The site on this thiol:disulfide interchange protein poses a mixed chemical problem. A serine-rich loop lies beside a strand edge bordered by prolines, so a binder must satisfy polar groups while covering nonpolar surface.

Target sequence: MGISTSTTKYQSARMRTAAIILASSSLIAGGTISAQAASLSGLFNSSNNGSSKFLSVEQAFSVDSSSKATKKGTQLSITFDITPEHYVYKNQLKLRFPKGINATPFTFNQKPVTIDDPTFGKVPVFTQKSVTATTTLTTANGKGAKNVPVVIHWQGCAEAGLCYPPEKMATKVDIAVPR

Starting 66-residue minibinder: NNYYKQLFLQFSPEPGADEAWVWIRYRGRYVKVTIYKSGTVDIELPEDVTDPEEAKREVINKLTDN

Predicted complex (target, then binder):
């Protein structure tokens, strides 16, 4: 299980899977509950002090979310800015939210390409510089809800042969009553 | 070990985390590398690796600038 940034901020707060310490042990959403609003990894970004040639996840990807009320409910949009030679798994993009919330399947403004992934086999990924995934959220009781916690799970990789841990982006969404 | 502490800082998932991890491409498969705040590194190798110590060195070399 497990977040980030609110609708008024397009800069995602980093939510990491560290609560997945033994994500296993705690059956709360995502194993991480809170997000750091600033990019603290960037503070220690001595990117080439003899350690790694790979970008940090914050350098490779920028992920933002926004939402708006529509006739059908609340449209949640998630935008990935993807640095060249990196990609995001289509099928690892998932939402976690409280019971009583429904989400439509994601639609995307880009066409994925298929790669032969050692872990997942043939899977669709996005390699484009900018990709937006869109879903519509509703409450099952039809009454709407304010300040609903929504955690966006996603995962990306470097083409040069590194995959980053699954990421979590925490956000809060007001879910409109369908009209 | 100081080397790996810097790697931990680079890939740390959040402030206060005690471990970070990545998957490194190794001979057509991804191998999980866990880097602890202490600077210890653990590498989960496939069972069919014939020389585990050489495999670990190769994986580390891909992650580091060796």
């Amino acid at each position: 299980m497990g977040i980030s940034t609110s609708t008024t901020k397009y800069q995602s707060a980093r939510m990491r899977t560290a609560a997945i310490i033994l994500a296993s042990s705690s059956l709360i959403a995502g194993g991480t509950i809170s997000a750091q609003a600033a990019s603290l990894s960037g503070l220690f970004n001595s990117s080439n002090n003899g350690s790694s040639k790979f970008l940090s996840v914050e350098q490779a990807f920028s992920v933002d979310s926004s939402s708006k009320a529509t006739k059908k409910g609340t449209q949640l949009s998630i935008t990935f800015d993807i640095t060249p030679e990196h990609y995001v798994y289509k099928n690892q993009l998932k939402l976690r939210f409280p019971k009583g919330i429904n989400a439509t399947p994601f639609t995307f403004n880009q066409k994925p390409v298929t790669i032969d992934d050692p872990t997942f086999g043939k899977v669709p990924v996005f390699t484009q510089k900018s990709v937006t995934a869109t879903t519509t959220l509703t409450t099952a009781n039809g009454k709407g809800a304010k300040n609903v916690p929504v955690v966006i799970h996603w995962q990306g990789c470097a083409e040069a042969g590194l995959c980053y841990p699954p990421e979590k982006m925490a956000t809060k969404v007001d879910i409109a009553v369908p009209r | 070990n100081n080397y790996y502490k810097q790697l931990f800082l680079q890939f740390s998932p959040e402030p206060g985390a005690d471990e970070a991890w990545v998957w490194i491409r190794y001979r057509g498969r991804y191998v999980k590398v866990t880097i602890y705040k202490s600077g210890t590194v653990d590498i989960e190798l496939p069972e069919d690796v014939t020389d585990p110590e050489e495999a670990k060195r190769e994986v580390i070399n891909k992650l580091t600038d060796n």

Initially, binder strand 1 pairs with target G161 and C163, strand 2 lies against target P118, and both helices meet the target loop spanning G50 to F54. All structures and binding changes are computed predictions, unconfirmed by measurement. Each variant carries one binder substitution and is compared with the template, the best design so far.

## Variant 1: I24H

Here I24H lowers predicted binding. In binder strand 1, I24 rests against target L162. The variant cannot be placed reliably, but a polar imidazole is probably a poor partner for leucine.

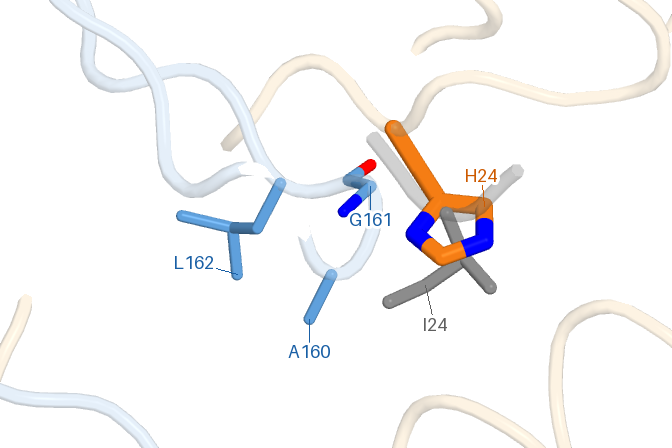
I24H near target A160, G161 and L162, with the old side chain gray, the new one orange and target residues blue. Throughout, dashed lines are the polar contacts of just the one model drawn; only those that persist from model to model count as bonds in the text.

## Variant 2: Q6K

The predicted affinity of the Q6K variant, set against the template, comes out behind. Binder Q6, in helix 1, only grazes target S51, and the lysine variant has no dependable pose. So faint a contact does not explain the loss.

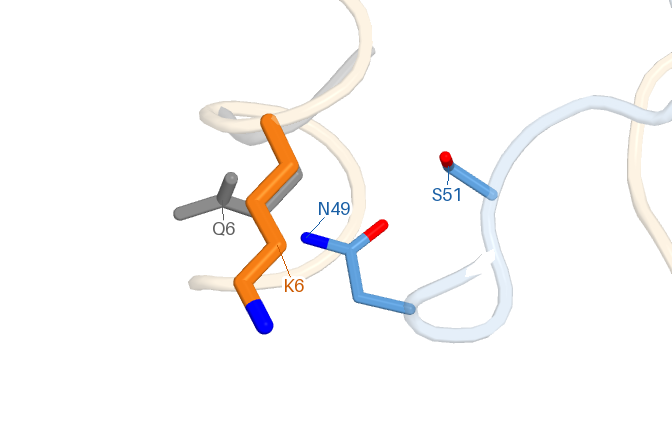
Q6K overlaid on the template pose, near target N49 and S51.

## Variant 3: I24F

Per the model, binding after I24F moves downward. Phenylalanine keeps the position facing target L162 nonpolar, yet the binder's placement becomes uncertain. Together with I24H, this suggests that a flat ring fits less well than branched isoleucine.

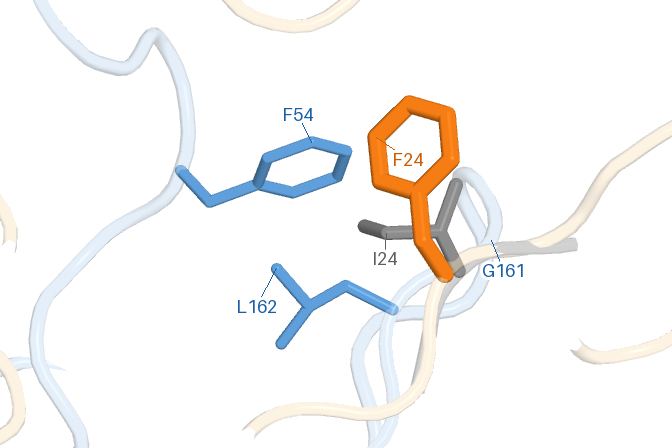
I24F overlaid on the template pose, near target F54, G161 and L162.

## Variant 4: D65A

Here D65A greatly raises predicted binding. Binder loop residue D65 brushes target G50, S51 and K53, whereas alanine brushes only K53. The binder shifts, and its Q10 gains a hydrogen bond to the backbone of target S52. Removing a carboxylate that is costly to desolvate may let it settle against the loop. This variant becomes the template.

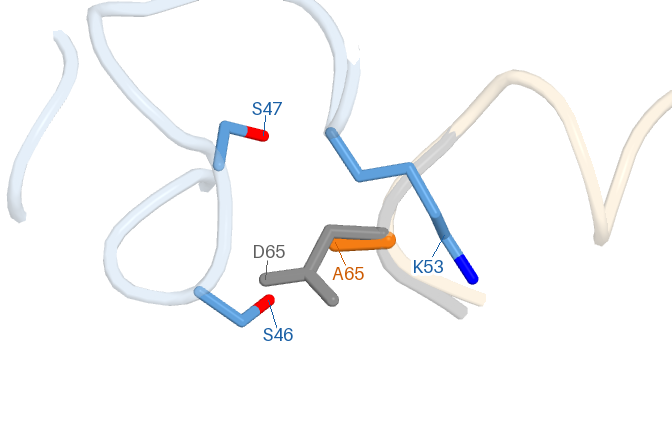
D65A near target S46, S47 and K53, with the old binder overlaid on the new pose.

## Variant 5: R25Y

The modelled affinity of the R25Y variant comes out far behind the new template. In binder strand 1, both residues contact target G161 and share a backbone hydrogen bond with it. Tyrosine adds packing against target P118 as the pose shifts, so the contacts leave the loss unexplained.

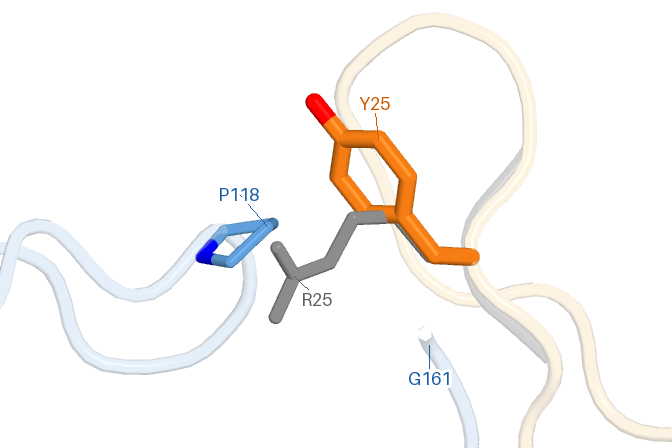
R25Y near target P118 and G161, with the old binder overlaid on the new pose.

## Variant 6: Q6T

Computed binding after Q6T moves sharply downward. The slight contact of binder Q6 with target S51 again explains little, and no reliable complex emerges. Threonine's branching may destabilize helix 1, but that would not account for the loss with lysine.

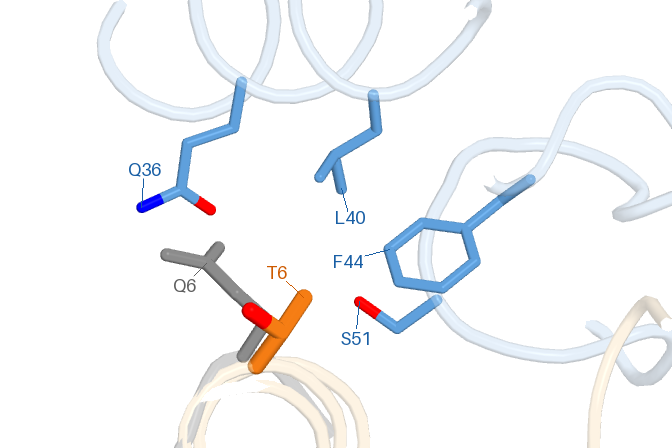
Q6T overlaid on the template pose, near target Q36, L40, F44 and S51.

## Variant 7: Q10R

Here Q10R greatly lowers predicted binding. From binder helix 1, Q10 hydrogen-bonds to the backbone of target S52 and F54 and touches S56. Arginine keeps the F54 bond and S56 contact but merely packs against S52. The pose shifts, and binder L7 loses its packing against target S51 and S52. The shorter, neutral amide seems better matched to this loop.

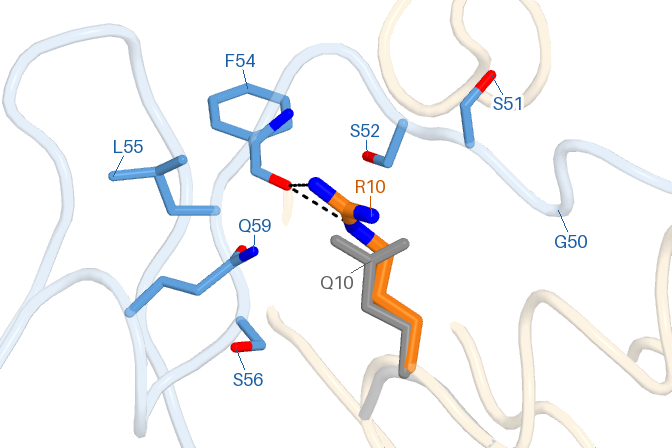
Q10R near target S51, S52, F54 and S56, with the old binder overlaid on the new pose.

## Variant 8: Y30A

The predicted affinity of the Y30A variant falls far behind the template. Binder Y30, in strand 2, spreads across target P118, G161, L162 and C163. With alanine the binding mode is unresolved, plausibly because a methyl group cannot cover this patch.

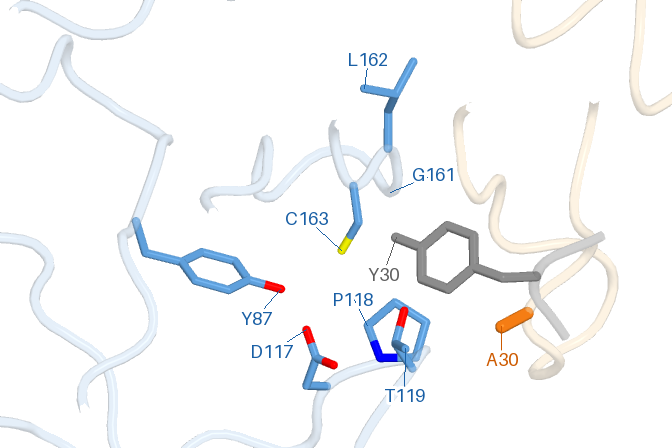
Y30A near target Y87, P118, G161, L162 and C163.

## Variant 9: V22L

Per the model, binding after V22L moves steeply downward. Binder V22, in strand 1, sits against target L162, while the leucine variant finds no convincing placement. Both side chains are nonpolar, so extra bulk or the loss of valine's strand-favoring branching may be responsible.

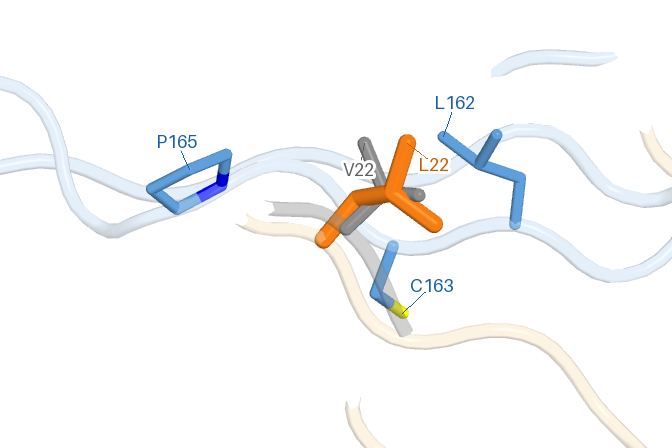
V22L overlaid on the template pose, near target L162, C163 and P165.

## Variant 10: Y3K

Here Y3K strongly reduces expected binding. In the template's helix 1, Y3 lies against target F44 and S51 and hydrogen-bonds to the S51 backbone. Lysine's contacts are uncertain, but a flexible, charged chain is unlikely to replace both ring and hydroxyl.

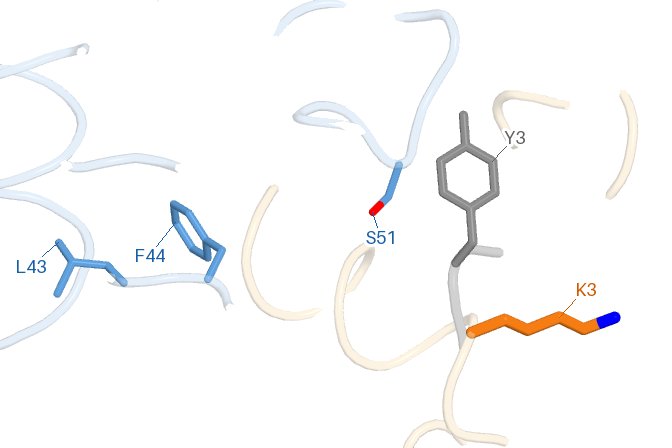
Y3K near target L43, F44 and S51.

## Variant 11: L63V

The computed affinity of the L63V variant comes out far behind the template. This binder helix 2 position keeps its backbone hydrogen bonds to target S52 and K53, and the shifted pose brings binder A65 against target S51. These contacts do not explain the drop, though valine's lower helix propensity may contribute.

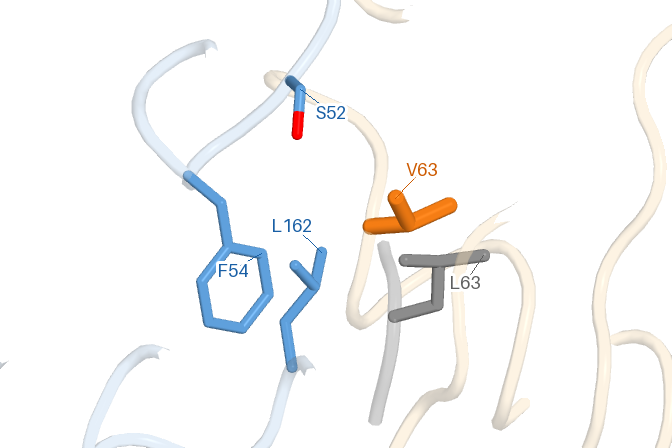
L63V near target S52, F54 and L162.

## Variant 12: L7K

Modelled binding after L7K falls sharply relative to the template. Binder L7, in helix 1, nestles against target S51 and S52, whereas the lysine variant has no well-defined pose. Although these serines are polar, they appear to favor a snug, uncharged neighbor.

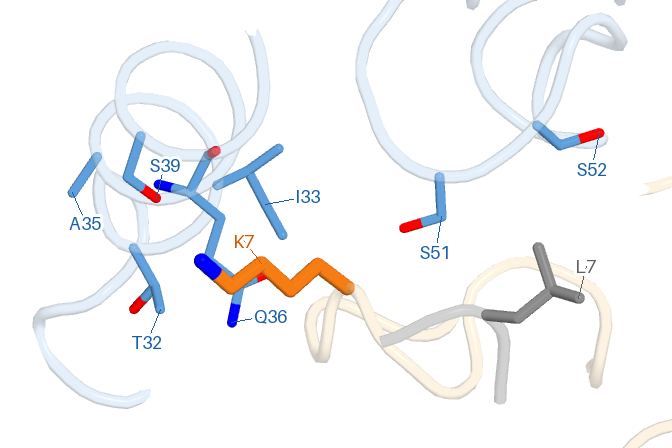
L7K overlaid on the template pose, near target Q36, S39, S51 and S52.

## Variant 13: T64Y

Here T64Y greatly weakens predicted binding. Either residue at this binder loop position only skims target K53, but the pose shifts. Binder Y3 and Q10 lose hydrogen bonds to the backbone of target S51 and S52, respectively, and binder L7 loses its packing there against S51. A different bond from binder Q10 to target S52, and packing of binder L63 against target F54, apparently do not compensate.

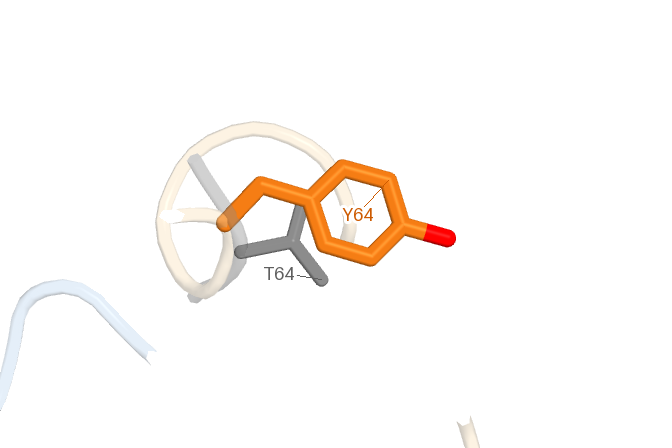
T64Y with the old binder overlaid on the new pose and no target residue close enough to draw.

## Variant 14: F11S

The expected affinity of the F11S variant trails far behind the template. Binder F11, in helix 1, bridges target S52 in the loop and L162 in the strand. Serine leaves the complex uncertain and is probably too small and polar to span the two.

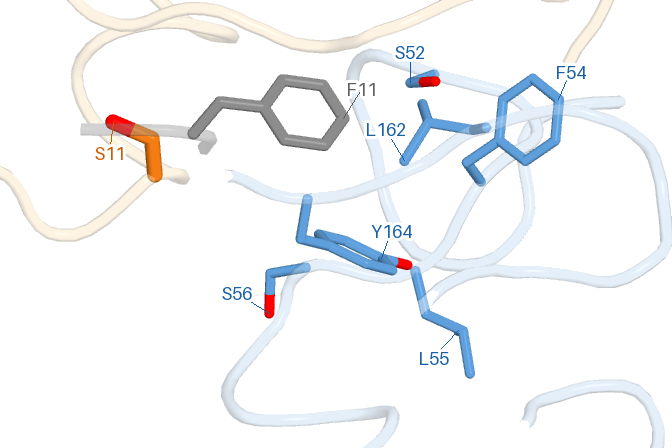
F11S overlaid on the template pose, near target S52, F54, L162 and Y164.

## Variant 15: Y30I

Per the model, binding after Y30I moves far downward. No trustworthy pose shows isoleucine taking over tyrosine's contacts with target P118, G161, L162 and C163. Taken with Y30A, this suggests that the patch favors a broad aromatic side chain.

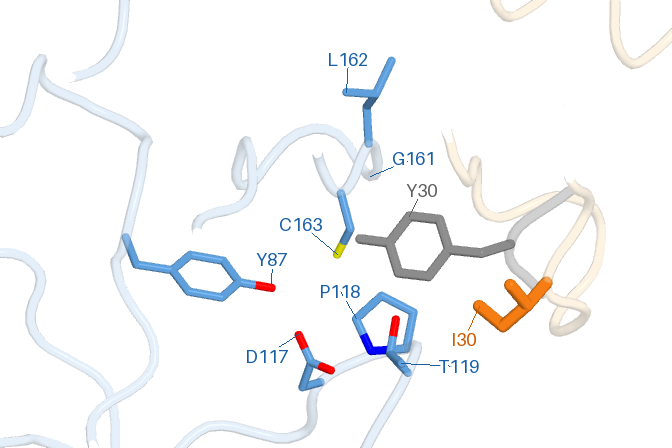
Y30I near target Y87, P118, G161, L162 and C163.

## Variant 16: W21Y

Here W21Y greatly raises predicted binding. In binder strand 1, both rings lie against target P165, a pairing typical of aromatics and proline. The pose shifts, so the smaller ring may seat better, although the shared contact cannot itself explain the gain. The substitution is carried forward.

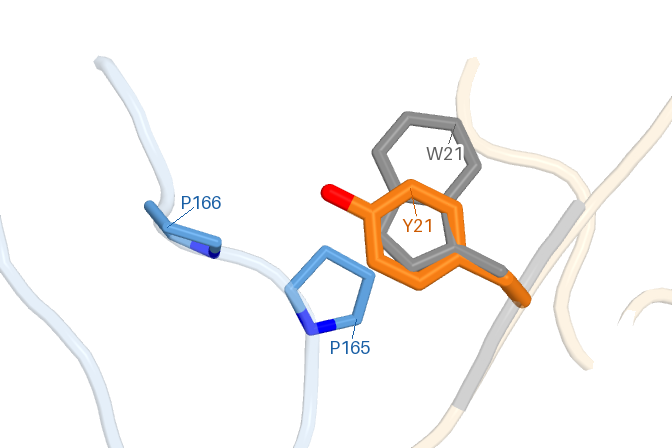
W21Y near target P165 and P166.

## What the predictions favor

The best design combines D65A and W21Y. Its interface is confidently modelled, and its predicted binding far exceeds that of the start.

Final sequence: NNYYKQLFLQFSPEPGADEAYVWIRYRGRYVKVTIYKSGTVDIELPEDVTDPEEAKREVINKLTAN

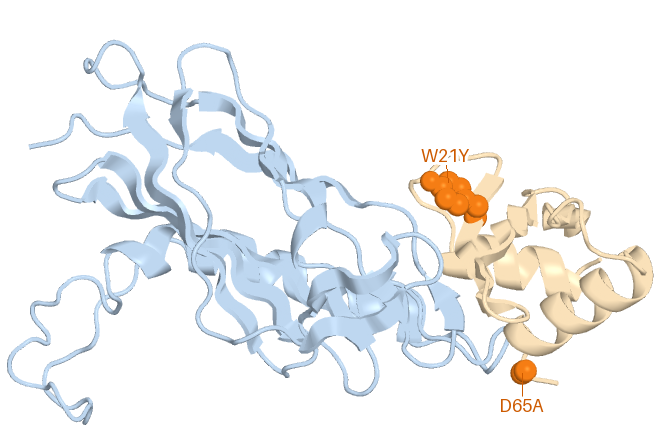
The final complex, with the target pale blue, the binder pale orange and the D65A and W21Y side chains as orange spheres.

The predictions favor a binder strand whose backbone, at W23 and R25, pairs with target C163 and G161. Around target L162, they favor branched, nonpolar binder residues V22 and I24 together with aromatic F11. Binder rings cover the target's prolines: Y21 on P165, W23 on P166 and Y30 on P118.

Along the target loop, the preferred binder has a hydrogen-bonding aromatic at Y3, a nonpolar side chain at L7 and a neutral amide at Q10. It also retains L63, whose backbone bonds to the loop, and carries alanine rather than aspartate at position 65.

In the binder, the predictions argue against new positive charges on the contact face of helix 1, rings at position 24, extra bulk at 22 and loss of the rings at 11 or 30. They also favor keeping Q6, R25 and T64 over the replacements tried, even though Q6 and T64 scarcely reach the target.